The binder in this study covers a mixed surface on a bacterial bleomycin resistance protein. Much of that surface is loop, bordered by strands and helices, with aromatic and aliphatic side chains lying among arginines and exposed backbone groups.

The target sequence is: MDLTIDDANHAARVLRDQLPDSDLTHAEALEIVARQLGFPDWTTASAGLPSPVGMNAHVGMGAPVPVLRSFDEARAREFYVDYLHFSVEWEHRFEDAASPLYLRLRRDQFVLDLSEHHGDGTPGSTVWVPVSDVAALHEELRATGYGRINPGIDADSPGGPTLEVVDPFANTIRFCQAGG

The starting design, a 94-residue minibinder, is: MAKIDYKGSEIYIEEIDEDALTALSHPFIDGKGLSDEEVKELLEEKAEEFLPVILEYIEENGLNFELDESRIPKVAYRKGNNIDAFILMYFKRK

A model of the two together, with the target as the first chain:
């Protein structure tokens, strides 16, 4: 059996689904999965589990997936899907429409999760994201017309020209054209 | 975590940990035609209006927090048919 880190993350999501009345965070679910696999904790398990990505066999870390705090589904979808043009890769509620929503969003190689679950994230988090063409992103966002939120490009940012957006939950995404 | 509906505005109060609490507010603003300076002034007024509401919740629930005056509230808005904005205020353990 080729159990991978992706499989462990999937098992953590299934565990949370099977315990709909729990306040179990994704991190806490991973700790449980790690123990079920015979590791003392997730840090140890993640070091010992193979990645499904065809990288060097030592430690195959993939791209990070930030988990950001969300308080409202409609505002989240308007900002991330309609404005930033993310696709919903995966979504989950445990029991009904009143249960907290968990979204996995993707655009290109950028994956992020939005969680309405208490404890999965802190309001006002910041994520730094490399992009190949920040000017093209800037023009795309202007063309979408998301009201007053037409951020400019800060050419003086460390690491390169940066475009910063702020979501309805005070989370910040800094899109930086590294080396540009 | 609590949600307060206050005169059409939504205030989300969340204990981050034993030492920190945040309040994220979405003020109700019927302000078609406002300038950027007018919106900013109005958001400052809304923050002042919401602060006692948040503090009353904190006291009524036995939470030992006070406004963290070392941290400036985070504010952003967009103008469309209405003003869509948030105000994030920070609280620390007393």
């Amino acid at each position: 059996m080729d159990l991978t880190i992706d499989d462990a993350n999937h098992a953590a999501r299934v565990l949370r689904d099977q315990l709909p009345d729990s306040d179990l965070t994704h991190a806490e679910a991973l700790e449980i999965v790690a123990r079920q696999l015979g590791f003392p904790d997730w840090t140890t398990a993640s070091a010992g589990l193979p990645s499904p990505v065809g990288m060097n066999a030592h430690v195959g870390m993939g791209a990070p997936v930030p988990v950001l705090r969300s308080f409202d589904e409609a505002r989240a979808r308007e900002f991330y899907v309609d404005y930033l043009h993310f696709s919903v890769e995966w979504e989950h509620r445990f029991e009904d429409a009143a249960s907290p929503l968990y979204l996995r969003l993707r655009r290109d190689q950028f994956v992020l999760d939005l969680s309405e679950h208490h404890g999965d994230g802190t309001p006002g988090s910041t994520v730094w994201v490399p992009v190949s063409d920040v000017a093209a992103l800037h023009e795309e966002l202007r063309a979408t017309g998301y009201g007053r939120i037409n951020p400019g490009i800060d050419a003086d940012s460390p690491g390169g020209p940066t475009l910063e957006v702020v979501d309805p939950f005070a989370n910040t995404i800094r899109f930086c054209q590294a080396g540009g | 975590m609590a949600k307060i509906d206050y005169k059409g505005s939504e205030i989300y109060i969340e204990e981050i940990d034993e030492d920190a609490l945040t309040a994220l507010s979405h003020p109700f603003i019927d302000g078609k035609g406002l300038s950027d300076e007018e919106v900013k002034e109005l958001l400052e007024e809304k923050a002042e209006e919401f602060l006692p509401v948040i503090l009353e919740y904190i006291e009524e629930n036995g939470l030992n927090f006070e406004l963290d005056e070392s941290r400036i509230p985070k504010v952003a808005y967009r103008k469309g048919n209405n003003i869509d904005a948030f105000i994030l205020m920070y609280f620390k353990r007393k």

Each design mutates the current lead, meaning the best design so far, and is compared with it. All structures and all gains or losses in binding come from computation, and none has been checked by measurement.

## Design 1: Histidine to tyrosine

Problem: Binder H26, on strand 3, rests against target R75 and hydrogen bonds to the backbone of target P168. What does H to Y at position 26 do?

Solution: Predicted affinity is higher, and this becomes the current lead. Y26 keeps both interactions, while binder E15 gains a backbone hydrogen bond to target H118. The larger ring may suit the arginine better while still offering a hydrogen bond donor.

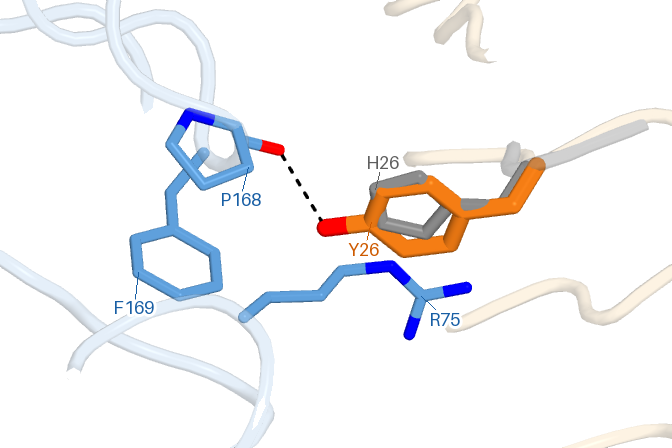
H to Y at position 26 beside target R75, P168 and F169, with the old side chain gray, the new one orange and target residues blue. The close-ups each come from a single predicted structure, whose polar contacts are dashed; only those that persist from model to model count as bonds in the text.

## Design 2: Proline to lysine

Problem: Binder P73, on strand 5, has no lasting contact with the target. What follows from P to K at position 73?

Solution: The modelled interface improves, and the mutation is kept. The pose shifts, and K73 takes over from binder K74 in hydrogen bonding to target T172 and the A170 backbone. Binder Y26 now leans on target P168, and binder D36 and V39 reach target I149. The benefit probably comes from this wider reseating, since the lysine's bonds only replace its neighbour's.

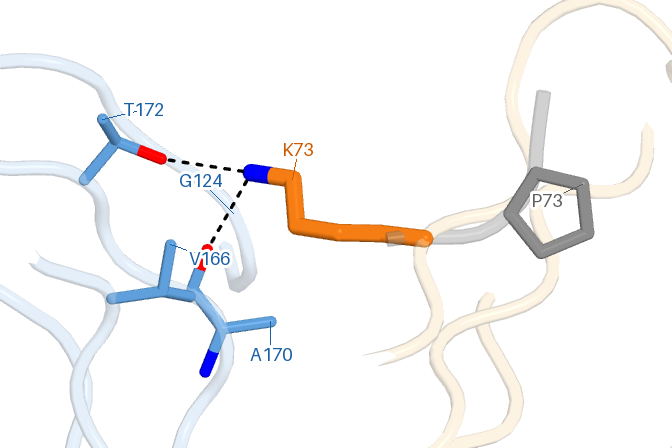
P to K at position 73 near target V166, A170 and T172, with the old binder laid onto the new pose.

## Design 3: Alanine to glycine

Problem: Binder A76, on strand 5, now touches target I149 and shares a backbone-to-backbone hydrogen bond with it. How does A to G at position 76 fare?

Solution: Predicted affinity is about the same, so the lead keeps A76. Glycine preserves the backbone bond but loses the packing. Binder R78 and I83 settle against target I149, and binder D84 bonds to target Y146, perhaps making up for the missing methyl group.

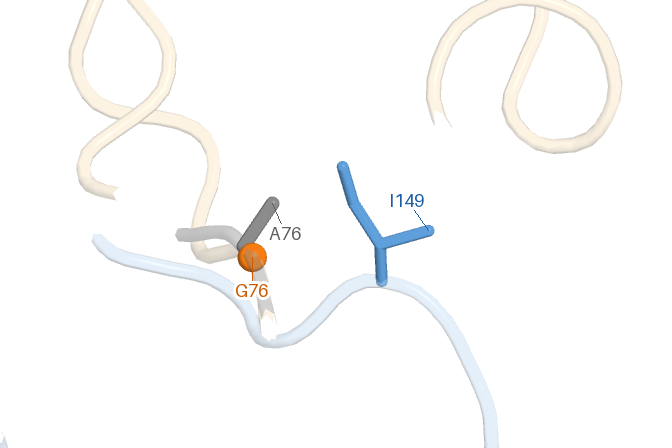
A to G at position 76 beside target I149.

## Design 4: Glutamate to glutamine

Problem: Binder E10, on strand 2, forms a salt bridge with target R75. What happens with E to Q at position 10?

Solution: The modelled interface holds steady, and E10 stays. Q10 hydrogen bonds to the same arginine, suggesting that a neutral polar partner is enough here.

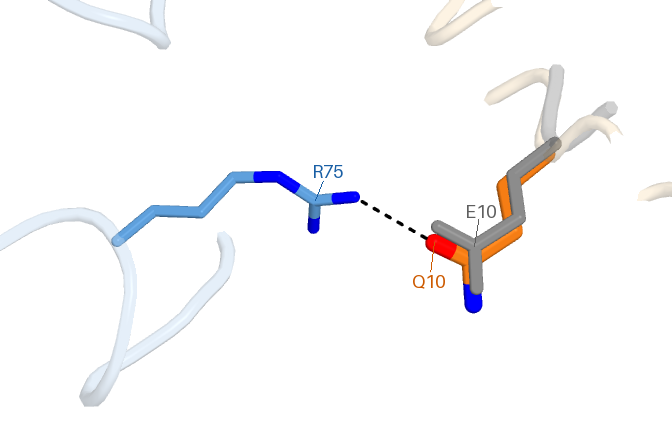
E to Q at position 10 beside target R75.

## Design 5: Glutamate to asparagine

Problem: Binder E37, on helix 1, makes no persistent target contact. Does E to N at position 37 matter?

Solution: Predicted affinity hardly moves, and the lead is unchanged. N37 does not engage the target either, which is probably why losing the charge has so little effect.

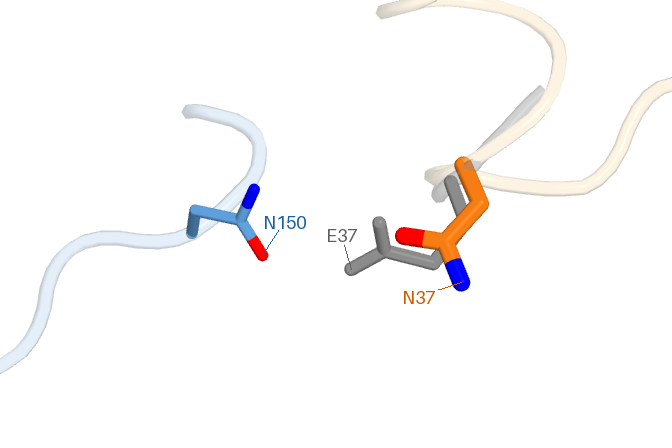
E to N at position 37, with target N150.

## Design 6: Alanine to tyrosine

Problem: Binder A76 meets target I149 through both packing and a backbone hydrogen bond. What comes of A to Y at position 76?

Solution: The modelled interface deteriorates, so alanine remains. Y76 loses both interactions. Binder Y77 picks up target I149, but binder D36 and V39 let go of it, and binder K73 loses its bond to target A170. Since glycine is tolerated, the ring is probably too bulky for the backbones to meet.

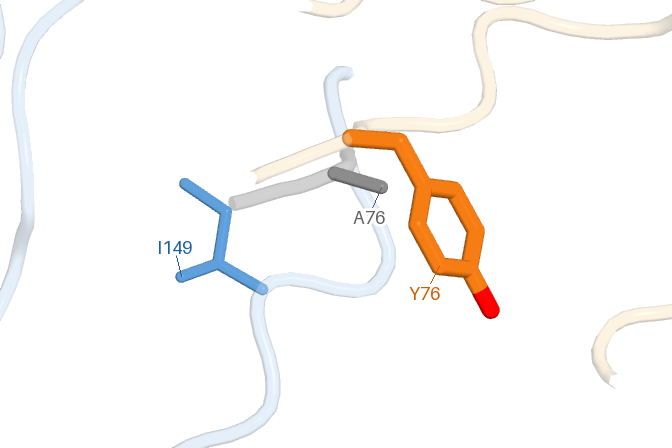
A to Y at position 76, with target I149.

## Design 7: Glutamate to leucine

Problem: Binder E37 sits on helix 1 without a regular partner on the target. What is the effect of E to L at position 37?

Solution: There is no real change in predicted affinity, and the mutation is dropped. Leucine finds no stable contact either. Acidic, neutral polar and hydrophobic residues all fare alike, as expected for a position outside the interface.

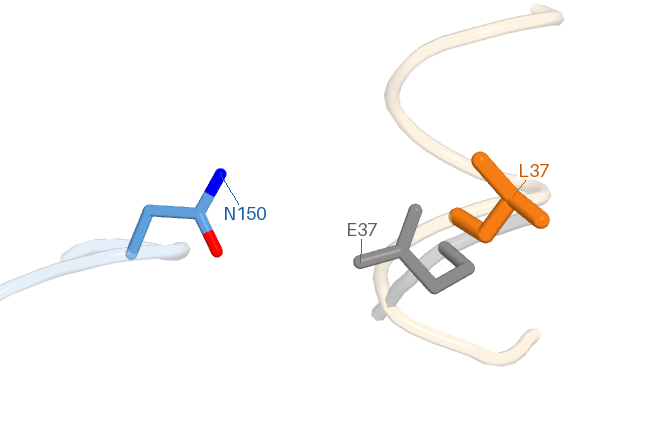
E to L at position 37, with target N150.

## Design 8: Isoleucine to valine

Problem: Binder I83, on strand 6, only grazes target I149. How does the design respond to I to V at position 83?

Solution: The modelled interface is comparable, and the lead retains I83. The shorter valine has no consistent target contact, so that glancing touch apparently contributes little.

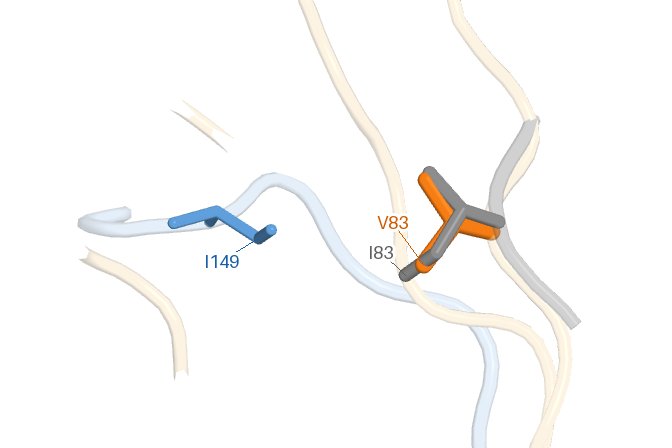
I to V at position 83, with target I149.

## Design 9: Positions 73, 80 and 86

Problem: Binder K73 hydrogen bonds to target A170 and T172, loop residue G80 brushes target G145, and F86 on strand 6 lies against target V166, D167, P168 and A170. What happens with K to N at position 73, G to H at position 80 and F to Y at position 86 together?

Solution: Predicted affinity is far lower, and none of these is kept. N73 and H80 make no lasting contacts, and Y86 holds only target P168 and A170. Binder I16 also leaves target T122, and binder V75 leaves target R148. Asparagine may be too short to replace the lysine, but the loss cannot be assigned to any one mutation.

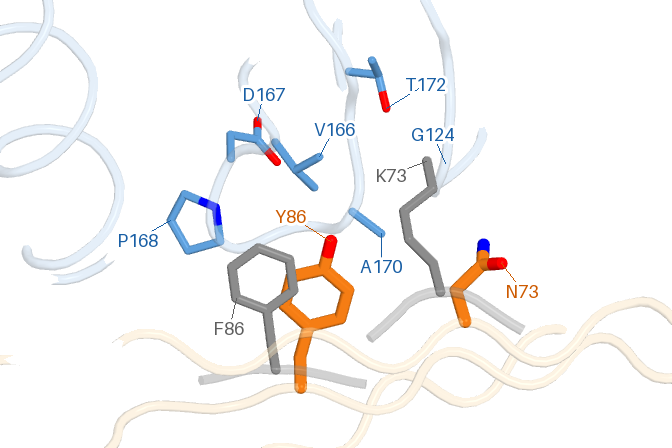
K to N at position 73 and F to Y at position 86, with target V166, D167, P168, A170 and T172.

## Design 10: Tyrosine to tryptophan

Problem: Binder Y77, on strand 5, nestles among target F79, Y83, Y146, G147, R148 and V166, and hydrogen bonds to the V166 backbone. What does Y to W at position 77 bring?

Solution: Predicted affinity stays level, and Y77 remains. W77 keeps target Y146, G147 and R148 and trades the rest for D167 and P168. Elsewhere, binder M1 loses target F71, Y26 loses its packing on target P168, and K73 loses its bond to target A170. The contacts do not explain why these losses cost so little.

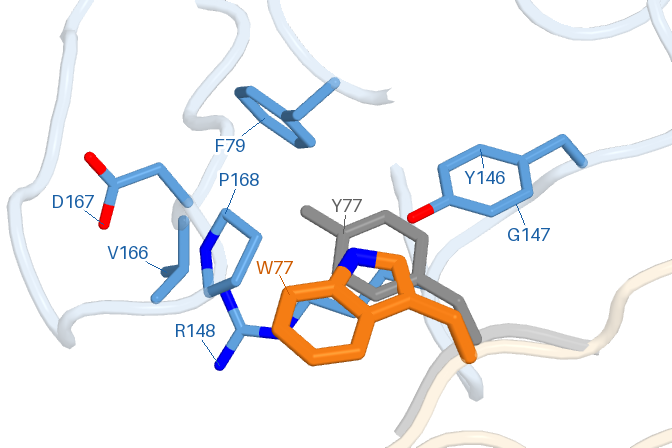
Y to W at position 77 among target F79, Y146, G147, R148, V166, D167 and P168.

## Design 11: Phenylalanine to asparagine

Problem: Binder F86 spreads its ring over target V166, D167, P168 and A170. Where does F to N at position 86 take the design?

Solution: The modelled interface improves, giving a new lead. N86 still touches target P168 and now hydrogen bonds to the backbone of target D167, while binder R78 gains packing on target I149. A small amide can likely satisfy a backbone group that phenylalanine merely covers.

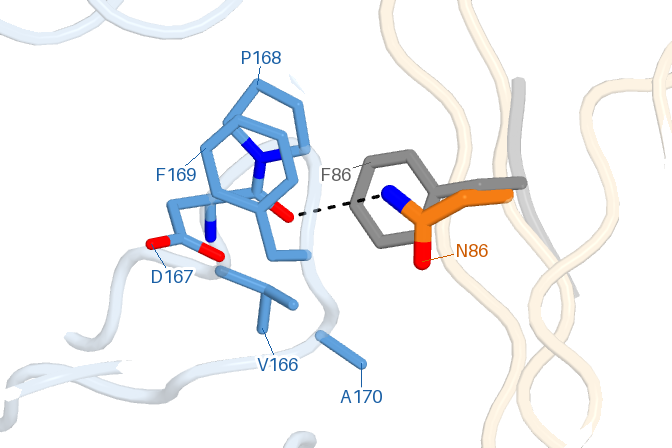
F to N at position 86 beside target V166, D167, P168 and A170.

## Design 12: Positions 14, 24 and 75

Problem: Binder E14, on strand 2, forms a salt bridge with target R69, touches F71 and H118, and hydrogen bonds to H118. Binder L24, on strand 3, contacts target F71 and F169, and binder V75, on strand 5, contacts target R148 and V166. What results from combining E to K at position 14, L to H at position 24 and V to I at position 75?

Solution: Predicted affinity falls sharply, and the lead stands. The variant cannot be placed reliably on the target, so its contacts are unknown. A lysine facing arginine and a polar ring in an aromatic patch are both plausible causes, but neither is tested alone.

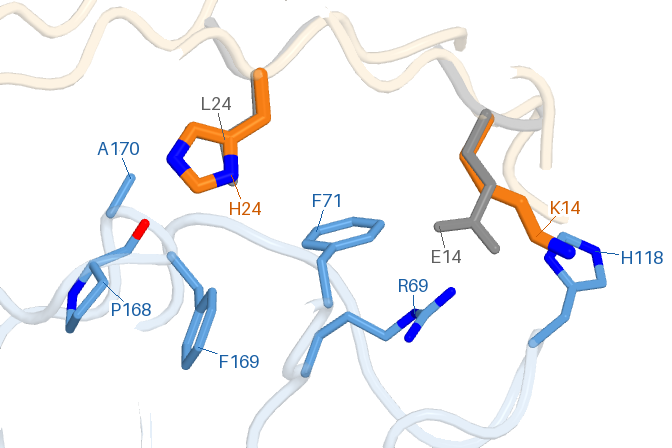
E to K at position 14 and L to H at position 24 near target R69, F71, H118 and F169, with the variant laid onto the earlier pose.

## Design 13: Glutamate to histidine

Problem: Binder E15, on strand 2, is in only faint contact with target H118. What about E to H at position 15?

Solution: The modelled interface is essentially unchanged, so E15 stays. H15 hydrogen bonds to target H118 through its own backbone, as E15 does in Design 1, so the side chain probably matters little.

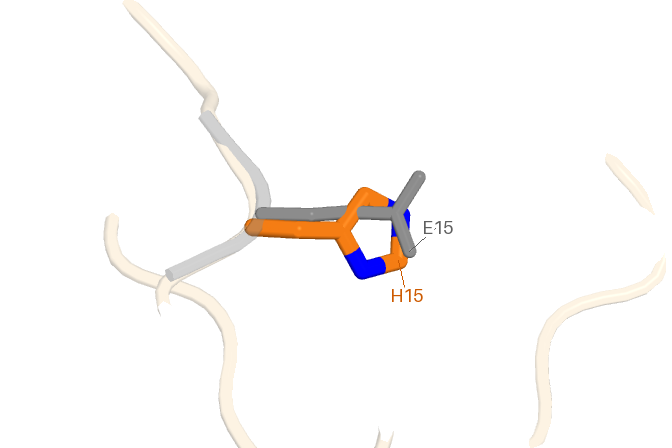
E to H at position 15, with no target residue close enough to be drawn.

## Design 14: Positions 12, 33 and 40

Problem: Binder Y12, on strand 2, rests on target F71, loop residue G33 has no regular target contact, and K40 on helix 1 skims target I149 and N150. How do Y to V at position 12, G to N at position 33 and K to E at position 40 fare together?

Solution: Predicted affinity is higher, and all three carry forward. V12 still touches target F71, N33 stays clear of the interface, and E40 packs against target I149. Binder K79 loses a salt bridge to target E78. The new packing may help, but no mutation can be credited separately.

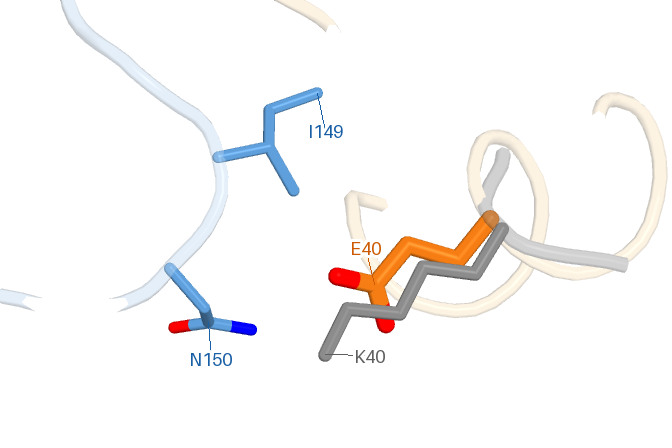
K to E at position 40 beside target I149 and N150.

## Design 15: Tyrosine to phenylalanine

Problem: Binder Y26 lies against target R75 and P168 and hydrogen bonds to the P168 backbone. What does Y to F at position 26 change?

Solution: The modelled interface deteriorates, and tyrosine is retained. F26 keeps the packing but lacks the hydroxyl, and the hydrogen bond disappears. Binder E14 also slips off target F71, although binder K79 regains target E78. The comparison with histidine and tyrosine suggests that this site rewards both a large ring and a donor.

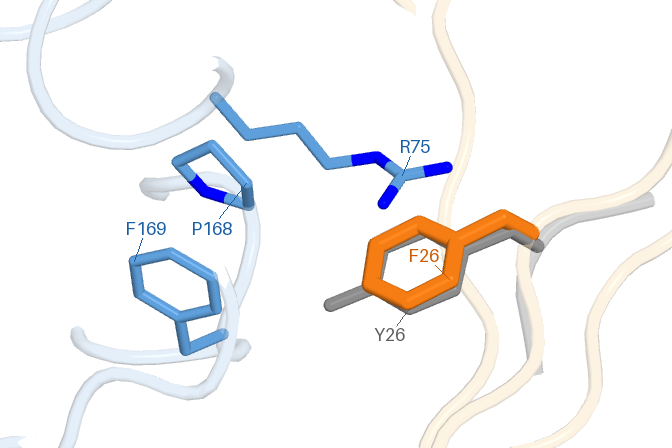
Y to F at position 26 beside target R75, P168 and F169.

## Design 16: Aspartate to phenylalanine

Problem: Binder D36, on helix 1, touches target I149. How does D to F at position 36 turn out?

Solution: Predicted affinity is lower, so D36 stays. F36 contacts target I149 and N150, binder I83 reaches target I149, and the bridge from binder K79 to target E78 returns. However, binder E40 loses target I149. The ring may crowd the helix, though the contacts alone do not account for the decline.

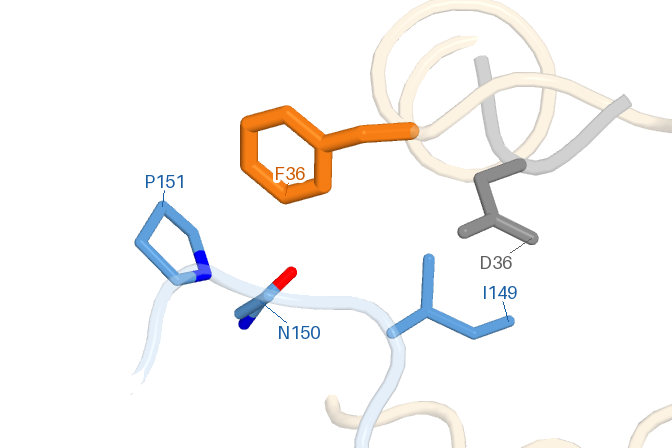
D to F at position 36 near target I149, N150 and P151.

## Design 17: Valine to glutamate

Problem: Binder V75 sits against target R148 and V166. What is the result of V to E at position 75?

Solution: The modelled interface deteriorates, and the lead keeps valine. E75 retains the packing and adds a salt bridge to target R148 and a hydrogen bond to target N150, while binder K79 again pairs with target E78. Stripping water from a carboxylate beside target V166 may cost more than these bonds repay, and valine also generally suits a strand better.

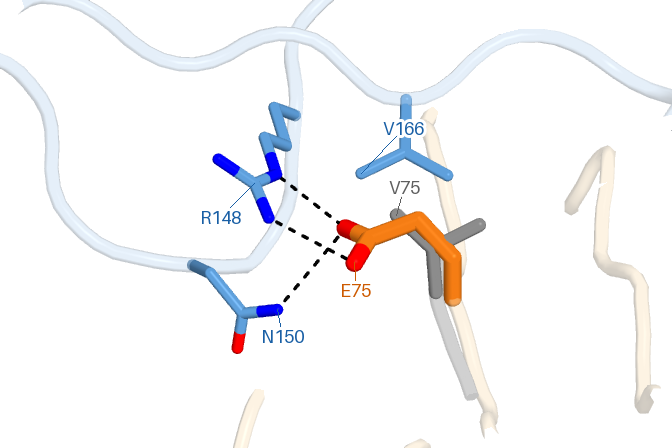
V to E at position 75 beside target R148, N150 and V166.

## What the target wants

Design 14 is the best overall, with a predicted affinity far higher than the start and a confidently modelled interface. It carries V12, Y26, N33, E40, K73 and N86.

Its sequence is: MAKIDYKGSEIVIEEIDEDALTALSYPFIDGKNLSDEEVEELLEEKAEEFLPVILEYIEENGLNFELDESRIKKVAYRKGNNIDANILMYFKRK

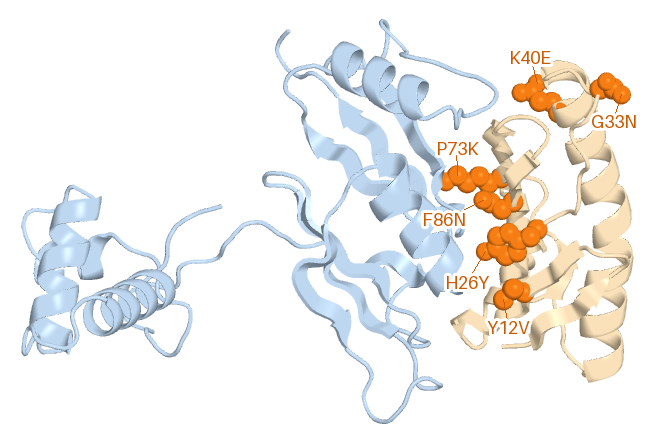
The whole final complex, with the target pale blue, the binder pale orange and side chains that differ from the start as orange spheres.

The predictions favor a binder that hydrogen bonds to the target's exposed backbone. That means tyrosine at position 26 for target P168, asparagine at 86 for target D167, and lysine at 73 for target A170, with a further bond to T172. Position 76 should stay small so its backbone can pair with target I149.

Around these bonds, the favored design places an aromatic residue at 77 near target Y146 and R148, and valine at 75 against target V166. Binder V12 and L24 cover target F71, binder E14 pairs with target R69, and binder D36, V39 and E40 gather at target I149, though most of these are not tested individually. Position 10 accepts glutamate or glutamine opposite target R75, and positions 15, 37 and 83 tolerate the substitutions tried.

The predictions argue against bulky rings at 36 and 76, a charge at 75, and removing the donor at 26. Extra contacts, even salt bridges, do not by themselves raise predicted affinity on this surface.